# Designing a minibinder against a Streptomycetaceae tail assembly chaperone

The binder covered a mostly helical surface of this tail assembly chaperone from Streptomycetaceae, where aromatic and small aliphatic side chains lay between acidic residues. The 94-residue minibinder reached it with its first two helices.

Target sequence, possibly one domain of the protein: MIISYTPAGGDPERYDARTLRTSEASIVARTIDKTWPQVREGLAEDDLDAMRAVVWVLRKRQDPTLRYGDFDPGVDELTTLYDKDEIEDWVDAGFALGLADPDVTVDQVVVALSGAPKSAADPDHARAYIEKCRAEAEAGKAPAGEAVPEMADAPEQTSSSPSTSRISGPSTSDSSPTS

Starting binder: GEESRKAVFKIIRFLIKFLKILVHLLKKNEEALEENDEYEDEEIKRELSRQRRMLKRMIRNVIELIIEIIEEYGLSDEERREIIEEIIEAIESA

In silico complex, binder last:
């Protein structure tokens, strides 16, 4: 998870919340009246207070007198960007979902994923990863002519989020005693 | 020409279909998050929350892409209205 801060009239700055020290994370949490897990969850949801507080604390490394009340960026000046792992998950999901429909071409999937580089902290990696998956899909298409992929209306079949049915599994409660 | 116009509408039709899949997956993800609150499994909650954020971002990007295509190709007001209605229906029909 990367936070991009673009001050008015300035160049974009990037902040990685994973580089916070434990004391800095405590300051962030106290500043916005949340626990650190709640702050991290807020960053995953593009929470403006979480982004503001994290960037503020990281900027204090260079300007210790910076007050939270004086660091009040515009709502459009803060955004989250996806790291390489998040981009790969996005692109992998796009190809899996799109190509489950036999009427969908590899090029159409690439078009549908053309927004991923805009959300990436490393747009060149995102483009390269899309091209890698495109090339793999085309190569698999040539050999796959031998296999019969009988994916019917896979879109609705793939709607089962990978974890959905496992989560609805009743308690794994293995409140098993100490055996 | 006519082939170019057909290709544009074919892309838009695919993107709307893709949007419907993403919205359906988002709704399933939200149902799974709600059920997990009853079981309080933090590891599953973190994974589902990560997936929800990814799905929301993908949905936003697909919608933006459809709008960019509409504007670039210069579709008629009637065609634009019909596509926007399909987008809204896709989001609401979960």
């Amino acid at each position: 998870m990367i936070i991009s801060y673009t001050p008015a009239g300035g160049d974009p700055e990037r902040y990685d919340a994973r580089t916070l020290r434990t004391s800095e994370a405590s300051i962030v949490a106290r500043t916005i009246d949340k626990t650190w897990p709640q702050v991290r969850e807020g960053l995953a949801e593009d929470d403006l207070d979480a982004m503001r507080a994290v960037v503020w604390v990281l900027r204090k490394r260079q300007d210790p007198t910076l007050r939270y009340g004086d660091f009040d960026p515009g709502v459009d000046e803060l955004t989250t960007l996806y790291d390489k792992d998040e981009i790969e998950d996005w692109v992998d999901a796009g190809f899996a979902l799109g190509l489950a429909d036999p009427d969908v071409t590899v090029d159409q999937v690439v078009v549908a994923l053309s927004g991923a580089p805009k959300s990436a902290a490393d747009p060149d990696h995102a483009r390269a990863y899309i091209e890698k998956c495109r090339a793999e899909a085309e190569a698999g298409k040539a050999p796959a002519g031998e296999a019969v992929p009988e994916m019917a209306d896979a879109p609705e079949q793939t709607s089962s989020s990978p974890s959905t049915s496992r989560i609805s599994g009743p308690s794994t409660s293995d409140s098993s005693p100490t055996s | 020409g006519e082939e170019s116009r057909k290709a544009v509408f074919k892309i838009i039709r695919f993107l709307i279909k893709f949007l419907k899949i993403l919205v359906h997956l988002l709704k399933k993800n939200e149902e799974a998050l709600e059920e997990n609150d009853e079981y309080e499994d933090e590891e599953i909650k973190r994974e589902l929350s990560r997936q929800r954020r990814m799905l929301k971002r993908m949905i936003r990007n697909v919608i933006e892409l459809i709008i960019e295509i509409i504007e670039e190709y210069g579709l008629s007001d009637e065609e634009r209205r019909e596509i926007i209605e399909e987008i809204i229906e896709a989001i609401e029909s979960a």

Every structure here, and every gain or loss, was computed rather than measured.

At the outset, the binder's first helix laid Phe14, Leu15 and Phe18 around target Ala112. From its second helix, Met54, Arg57, Met58 and Asn61 surrounded target Trp90. Each variant was built on and compared with the template, meaning the best design up to that point.

## 1. I21F

The predicted effect of I21F was negative. Binder Ile21 had only grazed target Leu97, and phenylalanine made fuller contact. However, the binder moved, its Met54 left target Trp90, and its Arg53 approached the similarly charged target Arg40. Those costs may have outweighed the local gain, and the starting design remained the template.

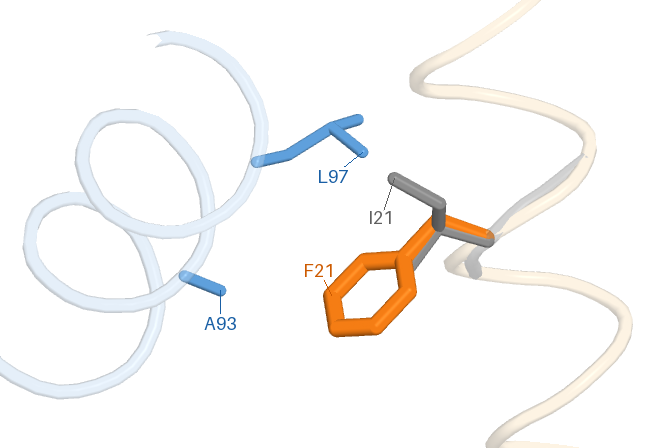
I21F near target Ala93 and Leu97, with the old binder laid onto the new pose, the old side chain gray, the new one orange and target residues blue. Each close-up shows one of several predicted models, with close polar atoms joined by dashes; the description keeps to bonds found in a majority of the models.

## 2. F14L+Y39F+I44T+L48A

This combination had a negative predicted effect and was dropped. Binder Phe14 had spanned target Val104, Gln108 and Ala112, whereas the smaller leucine reached only Gln108. Lost hydrophobic coverage was a plausible cause. The other three positions had no lasting target contact before or after, but could have affected the binder's own fold.

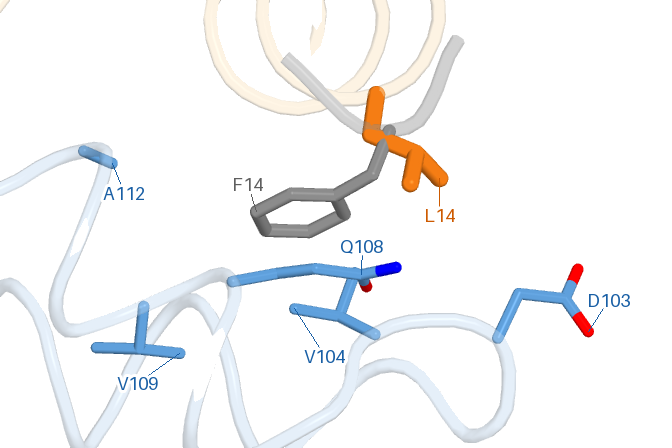
F14L beside target Val104, Gln108, Val109 and Ala112.

## 3. I11Y+L15A+K17E+R57H

For I11Y+L15A+K17E+R57H, the predicted effect was strongly negative, and the variant was discarded. The binder could not be placed reliably, so only the old contacts offered clues. Its Ile11 had brushed target Val111, Leu15 had covered Ala112, and Lys17 had paired with Asp101. Binder Arg57 had hydrogen-bonded to target Thr80 while lying against Tyr82, Trp90 and Ser119. Disturbing both helices at once left no single culprit.

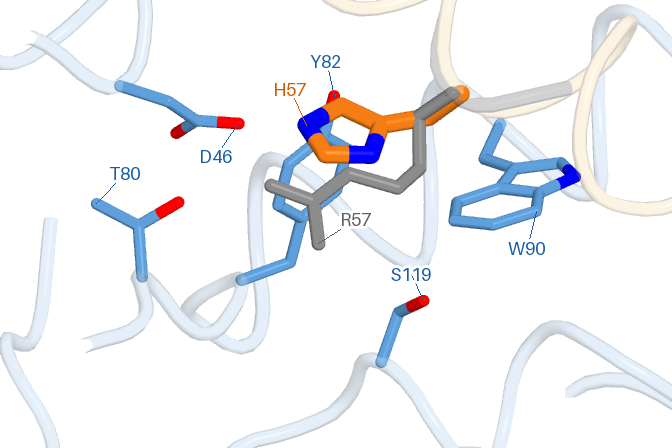
R57H laid onto the template's pose, among target Asp46, Thr80, Tyr82, Trp90 and Ser119.

## 4. I11L+F18Q+A32G+Q51L

A large negative predicted effect ruled out these mutations. No dependable binding mode emerged. Of the four binder residues, only Phe18 had made a substantial contact, with target Ala112, and polar glutamine would probably suit that nonpolar spot poorly. Glycine at position 32 might also have loosened the first helix.

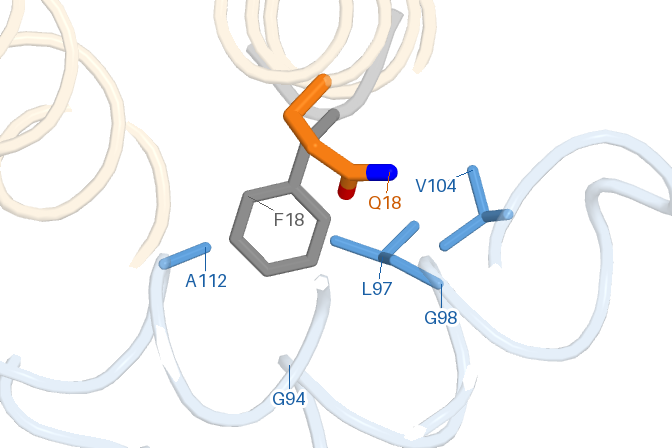
F18Q with target Gly94, Leu97, Gly98, Val104 and Ala112.

## 5. K56Y+N61Q

K56Y+N61Q was negative in its predicted effect, leaving the template unchanged. Tyrosine gave up the salt bridge from binder Lys56 to target Glu45 and found no replacement. As the binder repositioned, its longer Gln61 kept contact with target Trp90 but traded Gly115 for a hydrogen bond to Ser119. That new bond apparently did not cover the losses.

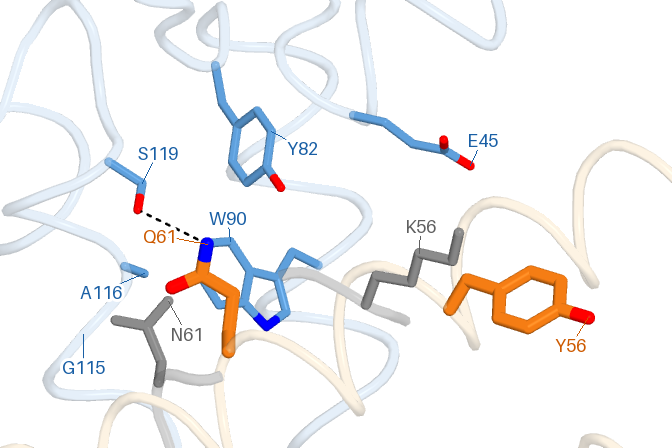
N61Q and K56Y with target Glu45, Trp90, Gly115 and Ser119.

## 6. F14L+E35R

The predicted effect of this pair was strongly negative, and it was rejected. The binder's placement became uncertain. F14L again removed the ring that had covered target Val104, Gln108 and Ala112, but the drop exceeded that of variant 2. Binder Glu35 had no regular partner on the target, so the contacts did not explain the difference.

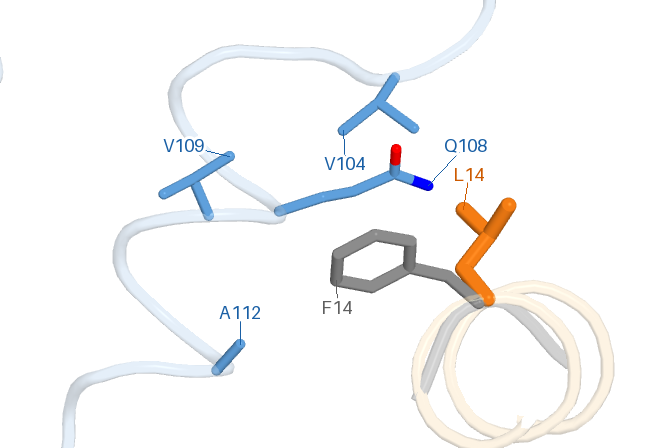
F14L laid onto the template's pose, facing target Val104, Gln108, Val109 and Ala112.

## 7. L15R+I21Y+E35T+E68L

This variant was set aside with a sharply negative predicted effect. No trustworthy complex was obtained. L15R put a charge where the binder had met nonpolar target Ala112, I21Y added bulk near Leu97, and E68L removed the acid that had paired with Lys118. Any of these could have contributed.

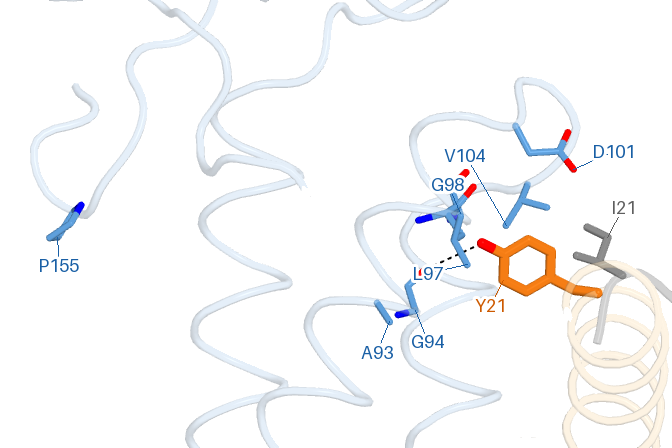
I21Y near target Ala93, Gly94, Leu97, Gly98 and Asp101.

## 8. F14I+R57E

With F14I+R57E, the predicted effect was again strongly negative, and the template stood. The model could not settle on a placement. Both mutated residues had been well connected: binder Phe14 at the patch around target Ala112, and binder Arg57 at Thr80, Tyr82 and Trp90. Glutamate also brought negative charge toward target Asp46, which probably made matters worse.

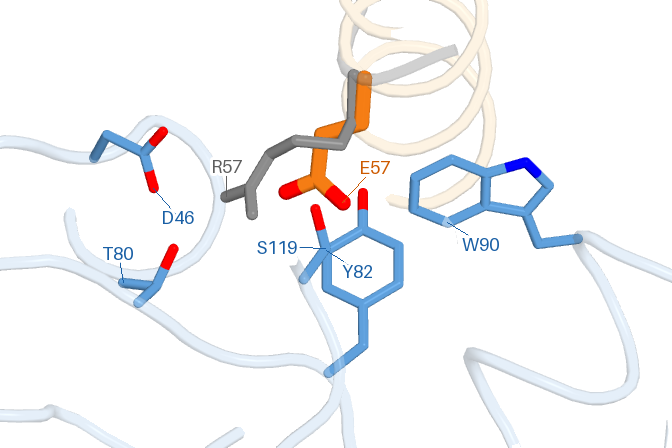
R57E laid onto the template's pose, with target Asp46, Thr80, Tyr82, Trp90 and Ser119.

## 9. E47A+S49L

The predicted effect of E47A+S49L was positive, and this variant became the template. Neither original residue had held the target. Ala47 still did not, but binder Leu49 now rested against target Glu41, whose side chain offers nonpolar carbons below its charged tip. The binder also adjusted so that its Arg53 hydrogen-bonded to target Thr80 and leaned on Tyr82. Leucine seemed the likelier contributor, although it was not tested alone.

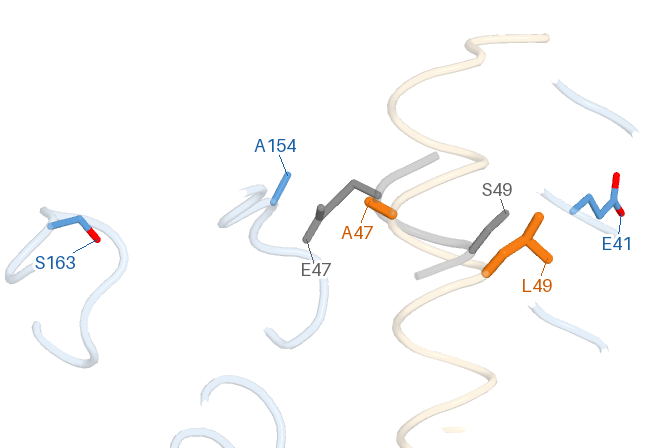
E47A and S49L with target Glu41, Ala154 and Ser163.

## 10. R53Q

On its own, R53Q had a negative predicted effect and was not kept. Binder Arg53 had contacted target Met1, Ala44, Thr80 and Tyr82 and formed a salt bridge with Glu86. Glutamine retained only Ala44. The binder shifted and gained other salt bridges, but lost the one from its Arg52 to target Glu45. Glutamine seemingly gave up a polar network without building its own.

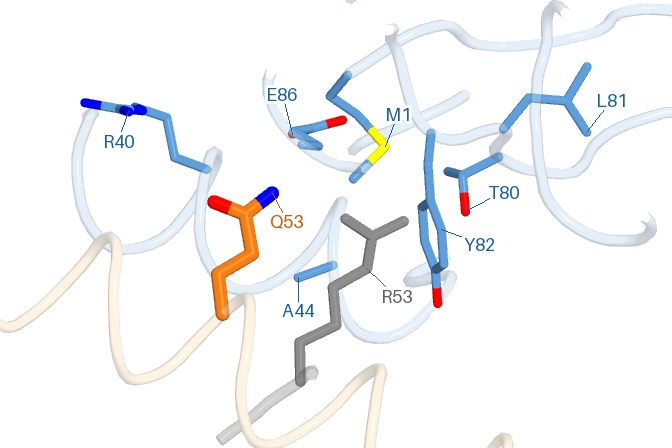
R53Q among target Met1, Ala44, Thr80, Tyr82 and Glu86.

## 11. R52E

R52E produced a large negative predicted effect, so Arg52 stayed. This binder arginine had formed a salt bridge with target Glu45, and the glutamate made no stable contact. The binder moved, with its Phe18 losing target Gly98 at the other end of the interface. Replacing attraction with repulsion was the likely cause, and here no other mutation shared the blame.

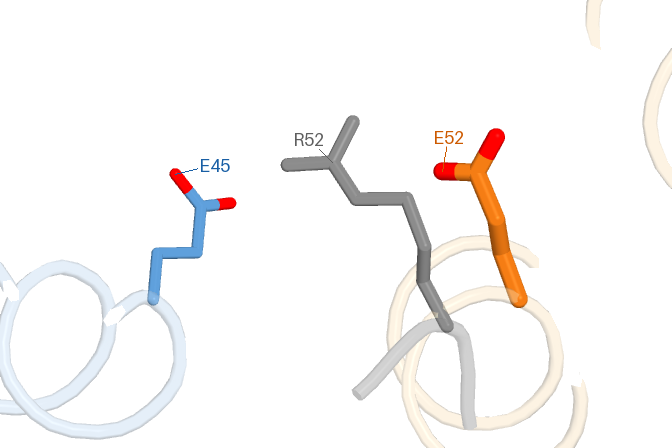
R52E opposite target Glu45.

## 12. R53N

For R53N the predicted effect was positive, making it the new template. Asparagine gave up arginine's salt bridge to target Glu86, but sat against Glu45 and hydrogen-bonded to Tyr82. In the adjusted complex, binder Glu43 paired with target Arg40, binder Lys45 reached Glu41, and binder Leu49 added Glu45. Binder Met54 and Asn61 lost target Asp89 and Trp90, respectively.

Since glutamine had done worse with the same amide group, length probably mattered. The shorter side chain may have let this end of the helix settle against the target.

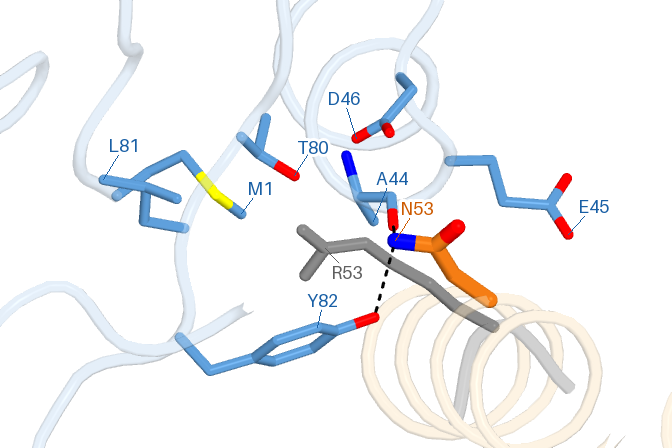
R53N with target Ala44, Glu45, Asp46, Thr80 and Tyr82.

## 13. L25Q+R46L+Q51T+N61A

Together these mutations had a positive predicted effect and were all carried forward. Binder Leu46 preserved the contact with target Arg40 without arginine's like charge, although binder Arg50 now approached that residue. Binder Ala61 lost a hydrogen bond to the target Gly115 backbone but fitted against both Gly115 and Trp90. Binder Gln25 kept the contact with target Leu97, and Q51T removed only glancing contacts.

The binder also regained its salt bridge from Glu68 to target Lys118. Charge relief and a closer fit were both plausible explanations, but neither was isolated.

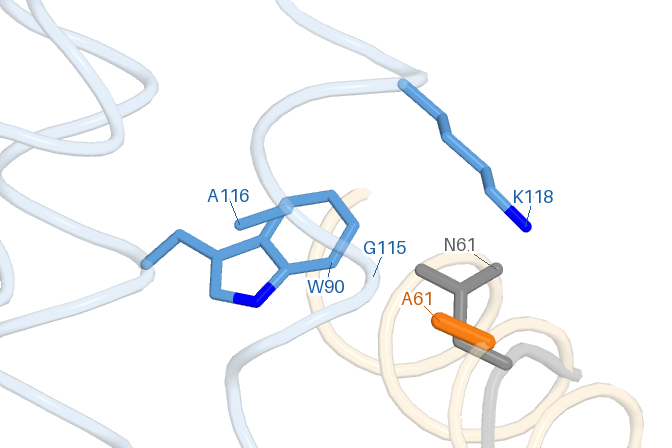
N61A beside target Trp90, Gly115, Ala116 and Lys118.

## 14. Q25N+K45Y+R52W+N53H

The predicted effect was negative for Q25N+K45Y+R52W+N53H, and the template was retained. Binder Asn25 still met target Leu97, but the new rings at positions 45 and 52 eliminated salt bridges to target Glu41 and Glu45. Binder His53 touched target Ala44 and Glu45 without the hydrogen bonds that Asn53 had made to Asp46, Tyr82 and the Ala44 backbone. Ring contacts appeared to be a poor substitute on this polar patch.

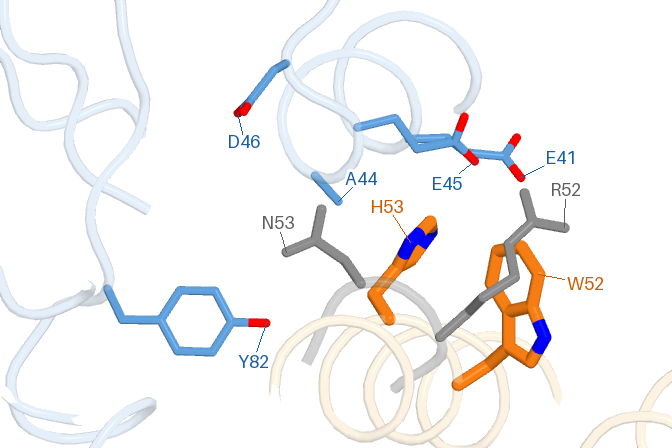
N53H and R52W with target Glu41, Ala44, Glu45, Asp46 and Tyr82.

## 15. K17E+E43K+L46S+R57A

A negative predicted effect kept this set out of the template. The two charge reversals broke salt bridges to target Asp101 and Arg40, and binder Ser46 no longer reached Arg40. Binder Ala57 still touched target Tyr82 and Trp90 but could not reproduce arginine's bonds to Asp46 and Thr80. New salt bridges from binder Arg52 and Lys56 apparently did not compensate.

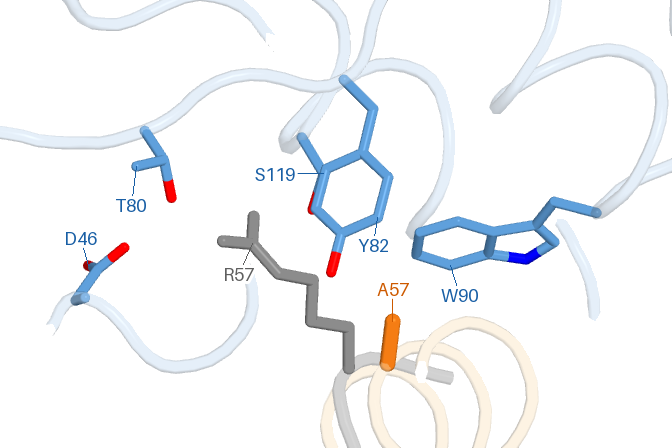
R57A facing target Asp46, Thr80, Tyr82, Trp90 and Ser119.

## 16. L15E+Q25R+L49E+L65Y

This variant's predicted effect was strongly negative, and it was not adopted. Binder Glu15 still touched target Ala112, now placing a charge on a nonpolar surface, while binder Arg25 lost Leu97. L49E abandoned the contacts with target Glu41 and Glu45, plausibly through repulsion. Binder Tyr65 met target Gly115 instead of Val111 as the whole binder moved.

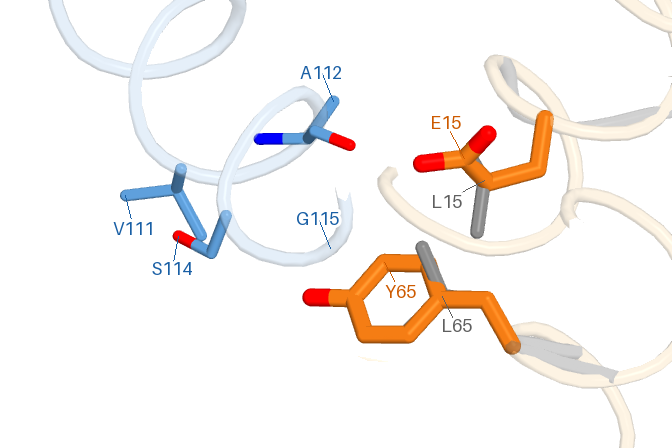
L65Y and L15E near target Val111, Ala112, Ser114 and Gly115, with the old binder laid onto the new pose.

## The resulting design

Variant 13 was the best overall, carrying L25Q+R46L+E47A+S49L+Q51T+R53N+N61A. Relative to the start, the predicted effect was strongly positive, and the interface was modelled with confidence.

Final binder: GEESRKAVFKIIRFLIKFLKILVHQLKKNEEALEENDEYEDEEIKLALLRTRNMLKRMIRAVIELIIEIIEEYGLSDEERREIIEEIIEAIESA

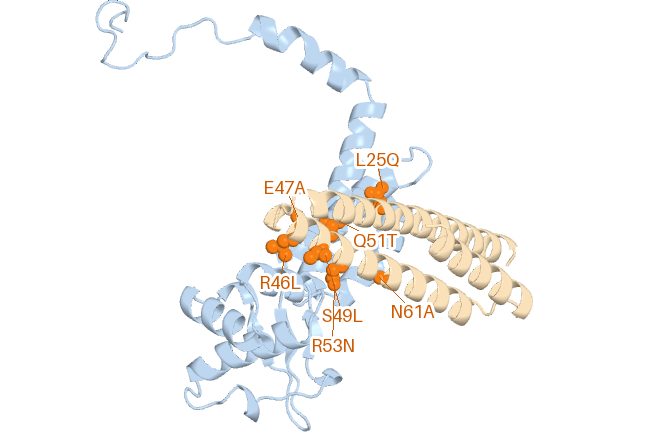
The final complex, with the target pale blue, the binder pale orange and side chains that differ from the start as orange spheres.

## What the predictions favored

On the first helix, the predictions favored keeping binder Phe14, Leu15 and Phe18 over the nonpolar patch around target Ala112, with Lys17 opposite Asp101. On the second, they favored Met54, Met58 and a small Ala61 around target Trp90, and Arg57 linking Asp46, Thr80 and Tyr82. Binder Leu65 and Glu68 met target Val111 and Lys118. Evidence for these positions came from grouped mutations or contacts alone.

The clearest preferences, from single mutations, were for arginine over glutamate at binder position 52, opposite target Glu45, and a short, hydrogen-bonding asparagine at position 53. Nearby, the best design used Glu43 and Leu46 against target Arg40, and Lys45 and Leu49 against Glu41.

The changes to avoid, according to these predictions, were acids facing the target's acidic residues, smaller or polar replacements in the hydrophobic patch, and a bulky ring at binder position 21.